The tetratricopeptide repeat protein from Glycomyces posed a problem of mixed chemistry. Its binding site spread across helices and loops where hydrophobic side chains lay among charged ones, so a nanobody had to cover the oily patches without stranding polar groups away from water. Every structure and effect on binding described here came from computation rather than experiment.

Target sequence: MRYENITDDQIAAFIDSDARPRQIPEETRRLRDAEEMLALKDPLGALQFLAPLLRDHPDHPDVMLVAARAYFKSAQLNRALELTEKMVEANPADFYARLLLGRTLQRMGRAEEARGHLRMVNEIAE

Starting nanobody: EVQLVESGGGLVQPGGSLRLSCAASGFSINVFAMSWVRQAPGKGLEWIGRIDNDGSTNYNPSLESLVTISRDNSKNTLYLQMNSLRAEDTATYYCARDLQLFSNSPIAFMYWGQGTTVTVSS

Folding the sequences together gives this model.
Amino acid sequence: MRYENITDDQIAAFIDSDARPRQIPEETRRLRDAEEMLALKDPLGALQFLAPLLRDHPDHPDVMLVAARAYFKSAQLNRALELTEKMVEANPADFYARLLLGRTLQRMGRAEEARGHLRMVNEIAE
Amino acid sequence: EVQLVESGGGLVQPGGSLRLSCAASGFSINVFAMSWVRQAPGKGLEWIGRIDNDGSTNYNPSLESLVTISRDNSKNTLYLQMNSLRAEDTATYYCARDLQLFSNSPIAFMYWGQGTTVTVSS
Repeated sequence: MRYENITDDQIAAFIDSDARPRQIPEETRRLRDAEEMLALKDPLGALQFLAPLLRDHPDHPDVMLVAARAYFKSAQLNRALELTEKMVEANPADFYARLLLGRTLQRMGRAEEARGHLRMVNEIAE
Repeated sequence: EVQLVESGGGLVQPGGSLRLSCAASGFSINVFAMSWVRQAPGKGLEWIGRIDNDGSTNYNPSLESLVTISRDNSKNTLYLQMNSLRAEDTATYYCARDLQLFSNSPIAFMYWGQGTTVTVSS
């Protein structure tokens, strides 16, 4: 059963999301900090915030996406490849994960493999 | 870079209908839960509903009969259909990428758009 009633605490967490830290889950705060590090072009800093999430929630879609971007931007291409392959296997229509997978393969010099994935992105998205 | 851009707001008469759009980029909307929320002038935020990654929907019980959330995965776009609009539905409407819950934690929205304003007035 996927229905959930929203609570006053959930509304309060939403209201405070752009003002200052408040009682939000530690996992959500770590993801926010990791995204901020990526925006500041500090992918290694992002990975430090992600480390507990990668340990405790390795298959969570939000965690995998931010981590794959951080590995890609820090040139840890084998790790970026592993995550993007896992994301595409979990949802073959995830065009963003497939785009990142193709770009990762390009940077690894595996252009023929990359072309197959990048062609699929053009057929799925935009 | 994650971006969400709402559109479709405007002036509408009471009893009218309106469909809002939310164009997403930087992620695939069929992977994450997505929510609509609104804020009436001088009021706090009100959660409208969400669509999960498998397509199932959940709504605020007070709004369930008035709204429908849908998406078009090929356009990476989320929609909010609103019917039988009333003056109290005047608000700025936001779409948000709803983080999947980490156990019993509250729902938290980390990514949202700038909003689109709906005014219901005769």

Numbering runs sequentially along each chain, not by an antibody scheme, and residues belong to the binder unless assigned to the target. Each design was built on the best one so far, the incumbent, and compared with it.

## Design 1: F32K

With F32K, predicted association was disfavored relative to the starting nanobody. In CDR1, F32 had rested against target P61, D62 and L65. Lysine might have paired with the aspartate, but the complex could not be modelled reliably. A flexible, charged chain was probably a poor cover for the neighboring proline and leucine.

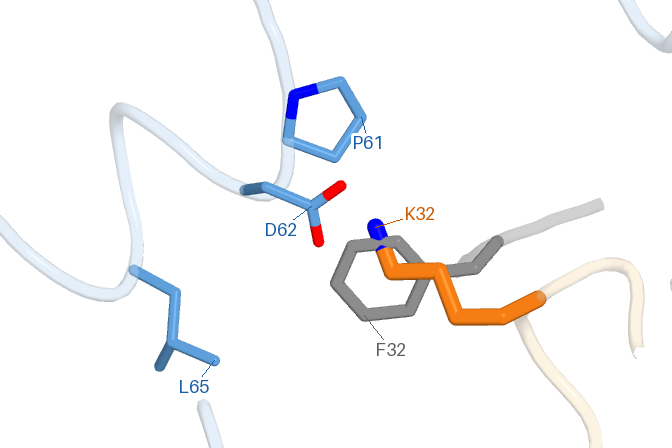
F32K beside target P61, D62 and L65, with the old side chain gray, the new one orange and target residues blue. Throughout, dashed lines are the polar contacts of just the one model drawn; some don't hold up in repeat predictions, and the text doesn't count them.

## Design 2: V31L

The prediction for V31L was a probable loss in affinity. V31, also in CDR1, had lain against target D94, and the variant found no dependable placement. Leucine is similarly nonpolar but reaches farther, so it may have crowded that loop.

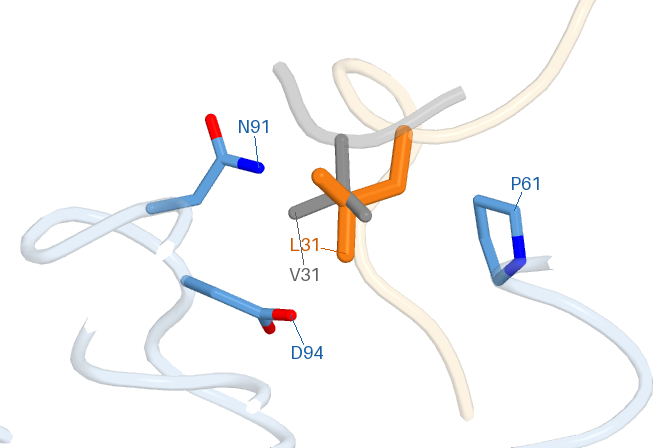
V31L near target P61, N91 and D94.

## Design 3: L99Y

In terms of computed binding, L99Y was a step backward. This CDR3 leucine had fitted against target T28, L31 and D62. The new arrangement was uncertain, but a rigid ring tipped with a hydroxyl plausibly needed more room than the site offered.

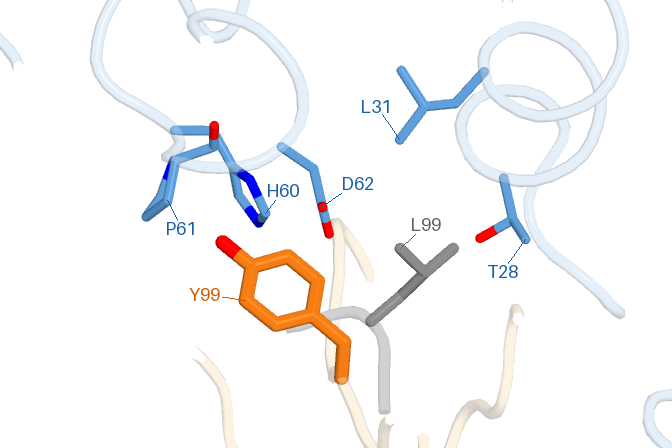
L99Y among target T28, L31, H60, P61 and D62.

## Design 4: N30G and F32Y

In the model, N30G with F32Y appeared to leave the nanobody worse at binding. N30 had only grazed target N91 and A93, whereas F32 had covered target P61, D62 and L65. Glycine could have loosened CDR1, or the added hydroxyl could have been costly to bury. No trustworthy structure emerged, and the two effects could not be separated.

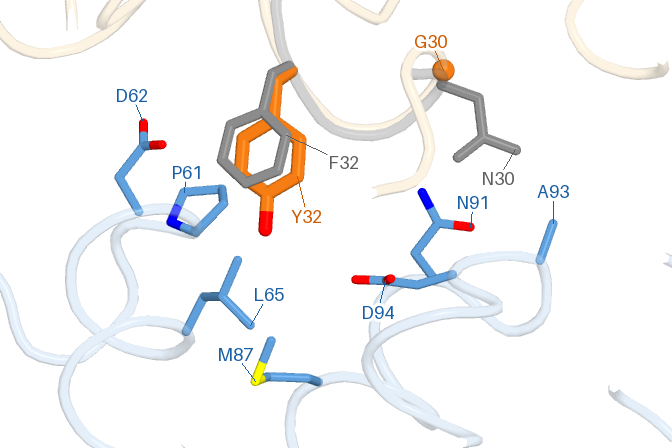
N30G and F32Y near target P61, D62, L65, N91 and A93.

## Design 5: I107P and A108I

For the binder carrying I107P and A108I, predicted association was favored over the incumbent. In CDR3, I107 had lacked a steady partner, but P107 met target I6, while I108 kept alanine's contact with target T28. The binder shifted, bringing framework W47 onto target I11 and parting V37 from target F14 and L99 from target L31.

Proline may have stiffened the loop, and isoleucine offered more nonpolar surface, although neither could be credited alone. Both swaps were carried forward.

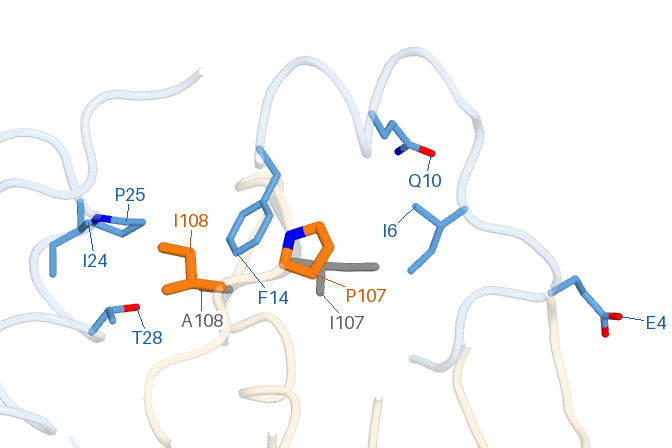
I107P and A108I near target I6, F14, P25 and T28.

## Design 6: D98E

D98E read as a probable gain in modelled affinity, and it joined the incumbent. D98 in CDR3 had made no lasting contact, and the longer glutamate merely brushed target D62, a like charge.

As the binder moved, V31 reached target P61, L99 regained target L31, and L101 met target E27. Meanwhile, Q100 lost its contact with target P61 and its backbone hydrogen bond to target D62, and F102 left target H60. The benefit was therefore probably indirect, arising from how the loop sat.

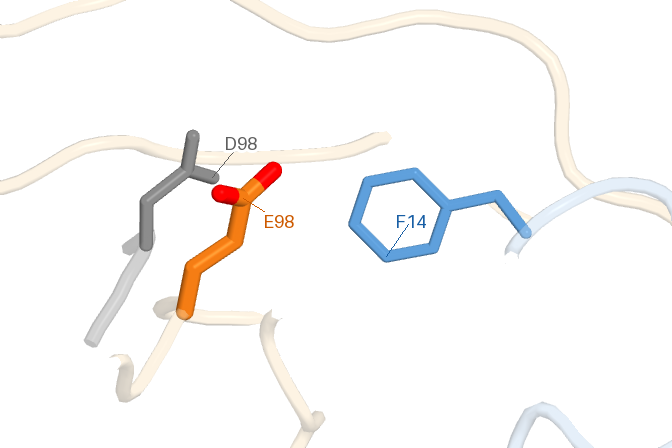
D98E shown with target F14.

## Design 7: N30W and E98Y

For predicted binding, N30W with E98Y was a large step backward. By now N30 was hydrogen-bonded through its backbone to target N91 and also bonded to the backbone of target A93. Tryptophan kept neither bond and only skimmed target N91. Y98 found no steady partner, although I108 reached target I24 in the shifted complex. The lost hydrogen bonds were a plausible cause, but removing E98 could also have mattered.

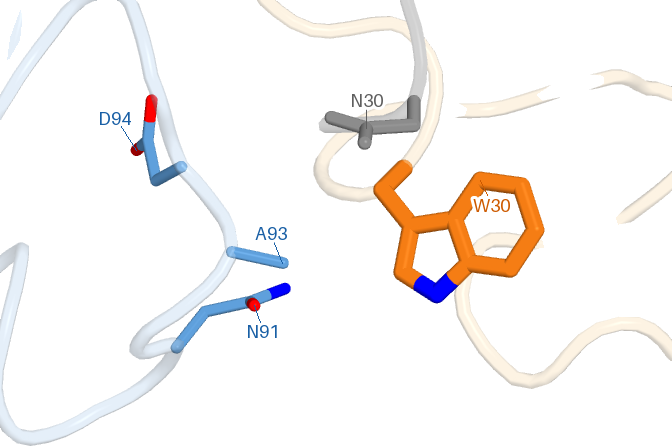
N30W beside target N91, A93 and D94.

## Design 8: S28I

In the model, S28I left the nanobody far worse at binding. This CDR1 serine had nestled against target D94 and F95, hydrogen-bonding to the aspartate and to the backbone of target F95 and Y96. The variant could not be placed with confidence. Isoleucine, bulkier and without a hydroxyl, presumably could not reproduce that close polar fit.

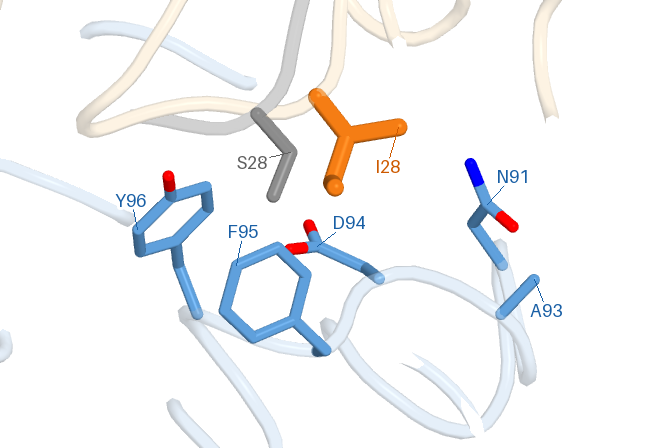
S28I beside target D94, F95 and Y96.

## Design 9: R97W

With R97W, computed association was strongly disfavored relative to the incumbent. R97, at the base of CDR3, had formed a salt bridge with target D62. No reliable complex was obtained, but a neutral indole cannot supply that charge pairing, a likely reason for the loss.

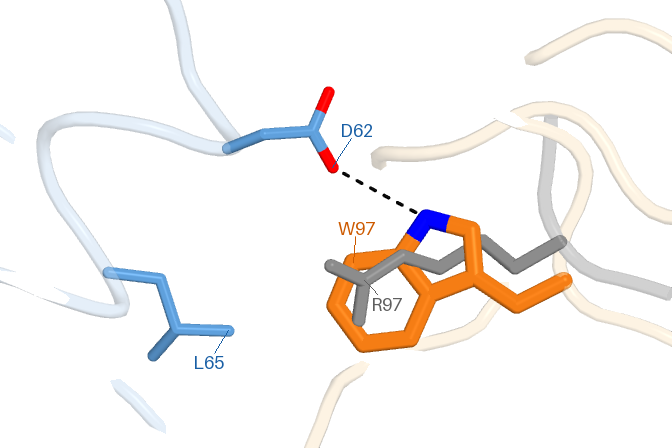
R97W near target D62 and L65.

## Design 10: Q100S

Q100S probably made no real difference to predicted affinity, and it was not kept. In CDR3, serine preserved the backbone hydrogen bond to target H60, added bonds to target D62, and lay against target H60 and P61. Framework L45 and W112 gained contacts with target Q10 and I6, respectively. However, N30 lost its bond to target A93, V31 left target P61, and L101 left target H57. The gains and losses may have cancelled.

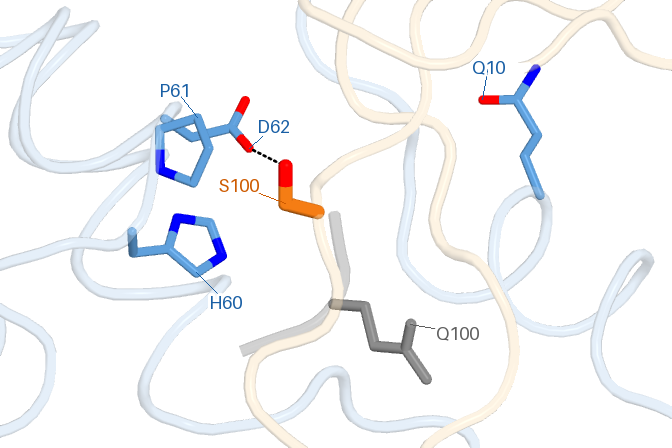
Q100S with target Q10, H60, P61 and D62.

## Design 11: P106K

In computed binding, P106K was neither a gain nor a loss, so proline stayed. It had only brushed target Q10, and lysine held no steady contact, while V31 slipped off target P61. This CDR3 position seemed peripheral enough to tolerate a charge.

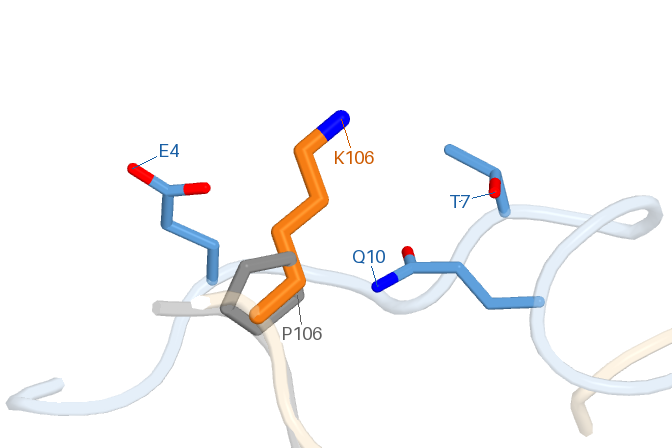
P106K near target E4, T7 and Q10, with the old binder laid onto the new pose.

## Design 12: S28N and N58V

Together, S28N and N58V appeared to make the modelled nanobody a much poorer binder. Its position on the target was unresolved. N58 in CDR2 had lacked a stable contact, whereas S28 had bonded to target D94, F95 and Y96. Taken with S28I, this suggested that even a polar replacement could be too large, although an effect of N58V was not excluded.

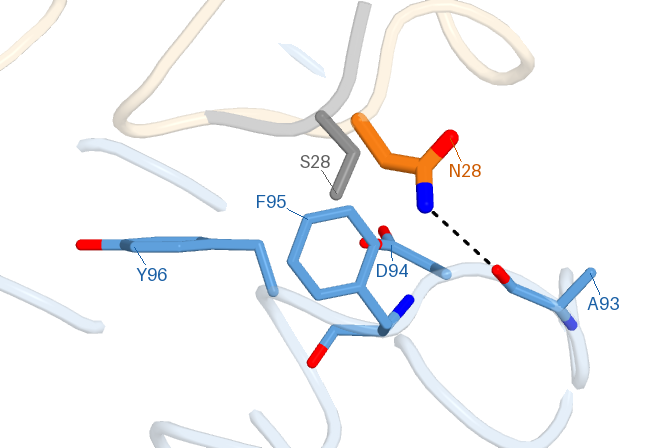
S28N beside target A93, D94, F95 and Y96.

## Design 13: R97N

For the R97N binder, predicted association was heavily disfavored. Asparagine can form hydrogen bonds, but it lacks the reach and charge with which arginine had engaged target D62, and no convincing placement emerged. Both a large and a small neutral replacement had now fared badly, pointing to the salt bridge.

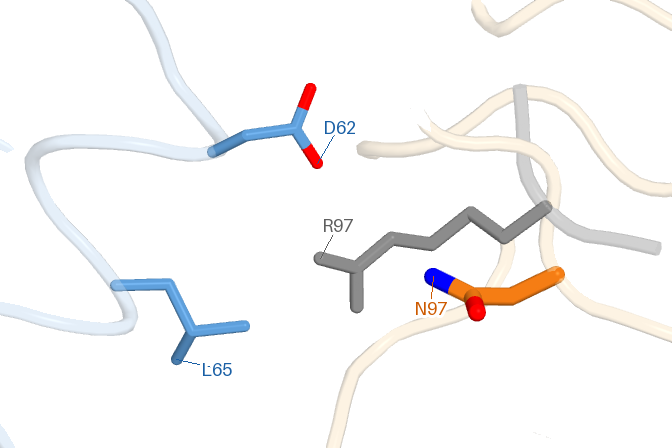
R97N near target D62 and L65.

## Design 14: N30E and Y111K

The forecast for N30E with Y111K was a large loss in affinity. E30 touched target A93 but lacked asparagine's hydrogen bonds to that loop. In CDR3, Y111 had leaned on and hydrogen-bonded to target E35, whereas lysine sat near the positive target R2. Lost bonds and charge repulsion plausibly outweighed a new salt bridge from R97 to target E35 and a contact between W112 and target I6. Neither swap was tested alone.

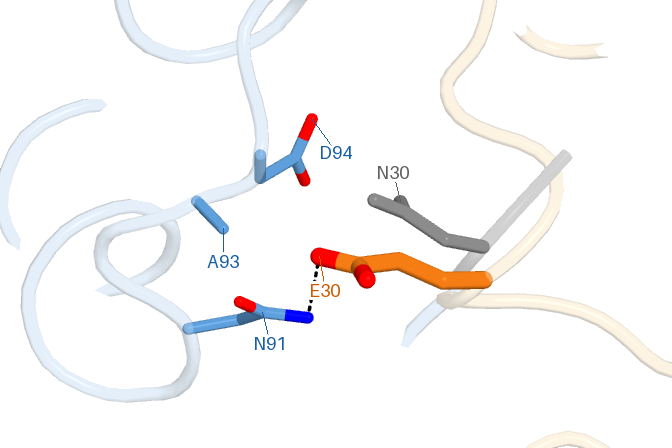
N30E beside target N91, A93 and D94.

## Design 15: I108A and M110Y

In terms of modelled binding, I108A with M110Y was a setback. Position 108 exchanged target T28 for target E4 as the binder moved. M110 had lain on target L31 and R32, while tyrosine contacted target R32 and E35 and bonded to the arginine's backbone. The new bond may not have repaid the nonpolar packing given up across these CDR3 positions.

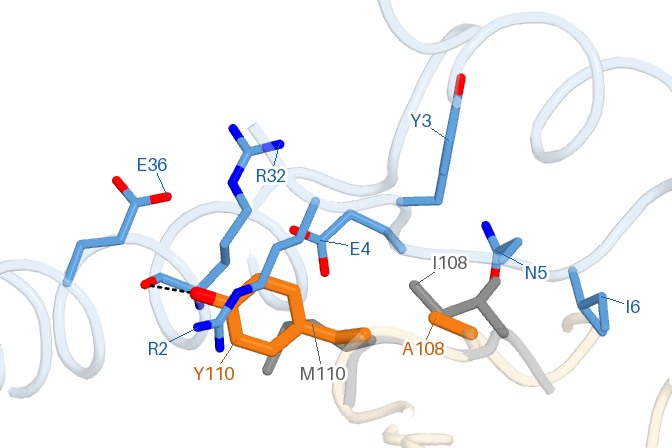
I108A and M110Y near target E4, I6 and R32, with the old binder laid onto the new pose.

## Design 16: L101Q

In the model, L101Q appeared to leave the nanobody better at binding, and it was retained. This CDR3 leucine had touched target E27, H57 and H60, yet glutamine scarcely reached the last of these. Neighboring Q100 settled against target H60 and P61 and recovered its backbone bond to target D62, while V31 left target P61.

A polar side chain may have suited a more exposed position. Similar contacts at position 100 had brought no net gain with Q100S, however, so contacts alone did not explain the result.

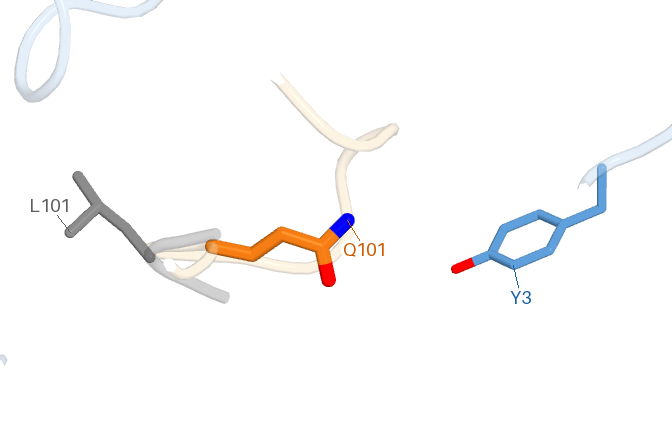
L101Q shown with target Y3, with the old binder laid onto the new pose.

## Design 17: Q100Y and F102I

With Q100Y and F102I, predicted association fell far below the incumbent's. Y100 preserved glutamine's contacts. In contrast, F102 had spanned target E27, L53, H57, H60 and V63, and isoleucine reached only the histidines. Loss of the broad ring from CDR3 was thus the likelier cause, though it was not isolated. A new salt bridge from E1 to target R69 did not compensate.

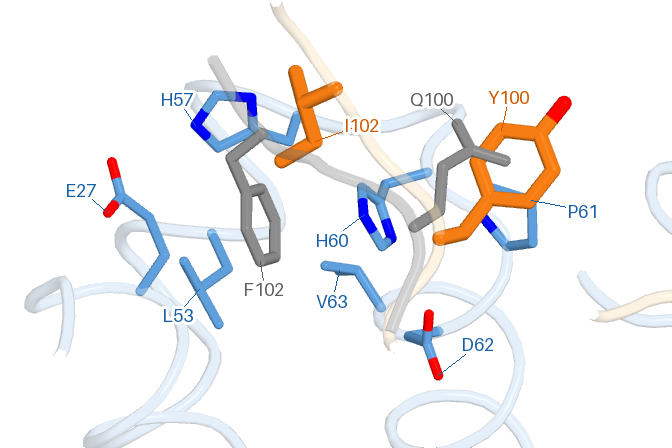
Q100Y and F102I among target E27, L53, H57, H60 and V63.

## The overall best design

Design 16 ranked best, carrying D98E, L101Q, I107P and A108I. Its interface was modelled with confidence, and its predicted binding was far better than that of the starting nanobody.

Final sequence: EVQLVESGGGLVQPGGSLRLSCAASGFSINVFAMSWVRQAPGKGLEWIGRIDNDGSTNYNPSLESLVTISRDNSKNTLYLQMNSLRAEDTATYYCARELQQFSNSPPIFMYWGQGTTVTVSS

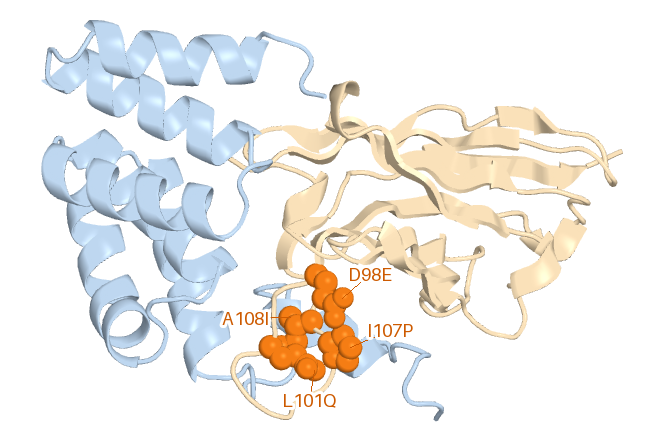
The final complex, with the target pale blue, the binder pale orange and side chains that differ from the start as orange spheres.

## What the target wanted

The predictions favored compact polar residues, S28 and probably N30, against the target segment from N91 to Y96, and a positive R97 opposite target D62. Around these, they favored nonpolar side chains of matching size: V31, F32, L99 and, on evidence from a paired swap, the aromatic F102.

In the best model, P107, I108 and F109 joined framework L45, W47 and W112 over the hydrophobic surface of target I6, I11, F14 and P25. M110 covered target L31 and R32, and Y111 hydrogen-bonded to target E35. E98 and Q101 were preferred despite little direct contact, while serine at 100 and lysine at 106 were tolerated.

The predictions argued against enlarging positions 28, 31 or 99, neutralizing 97, and placing lysine at 32. Less certainly, they also discouraged replacing N30, shrinking F102, and bringing a positive charge near target R2.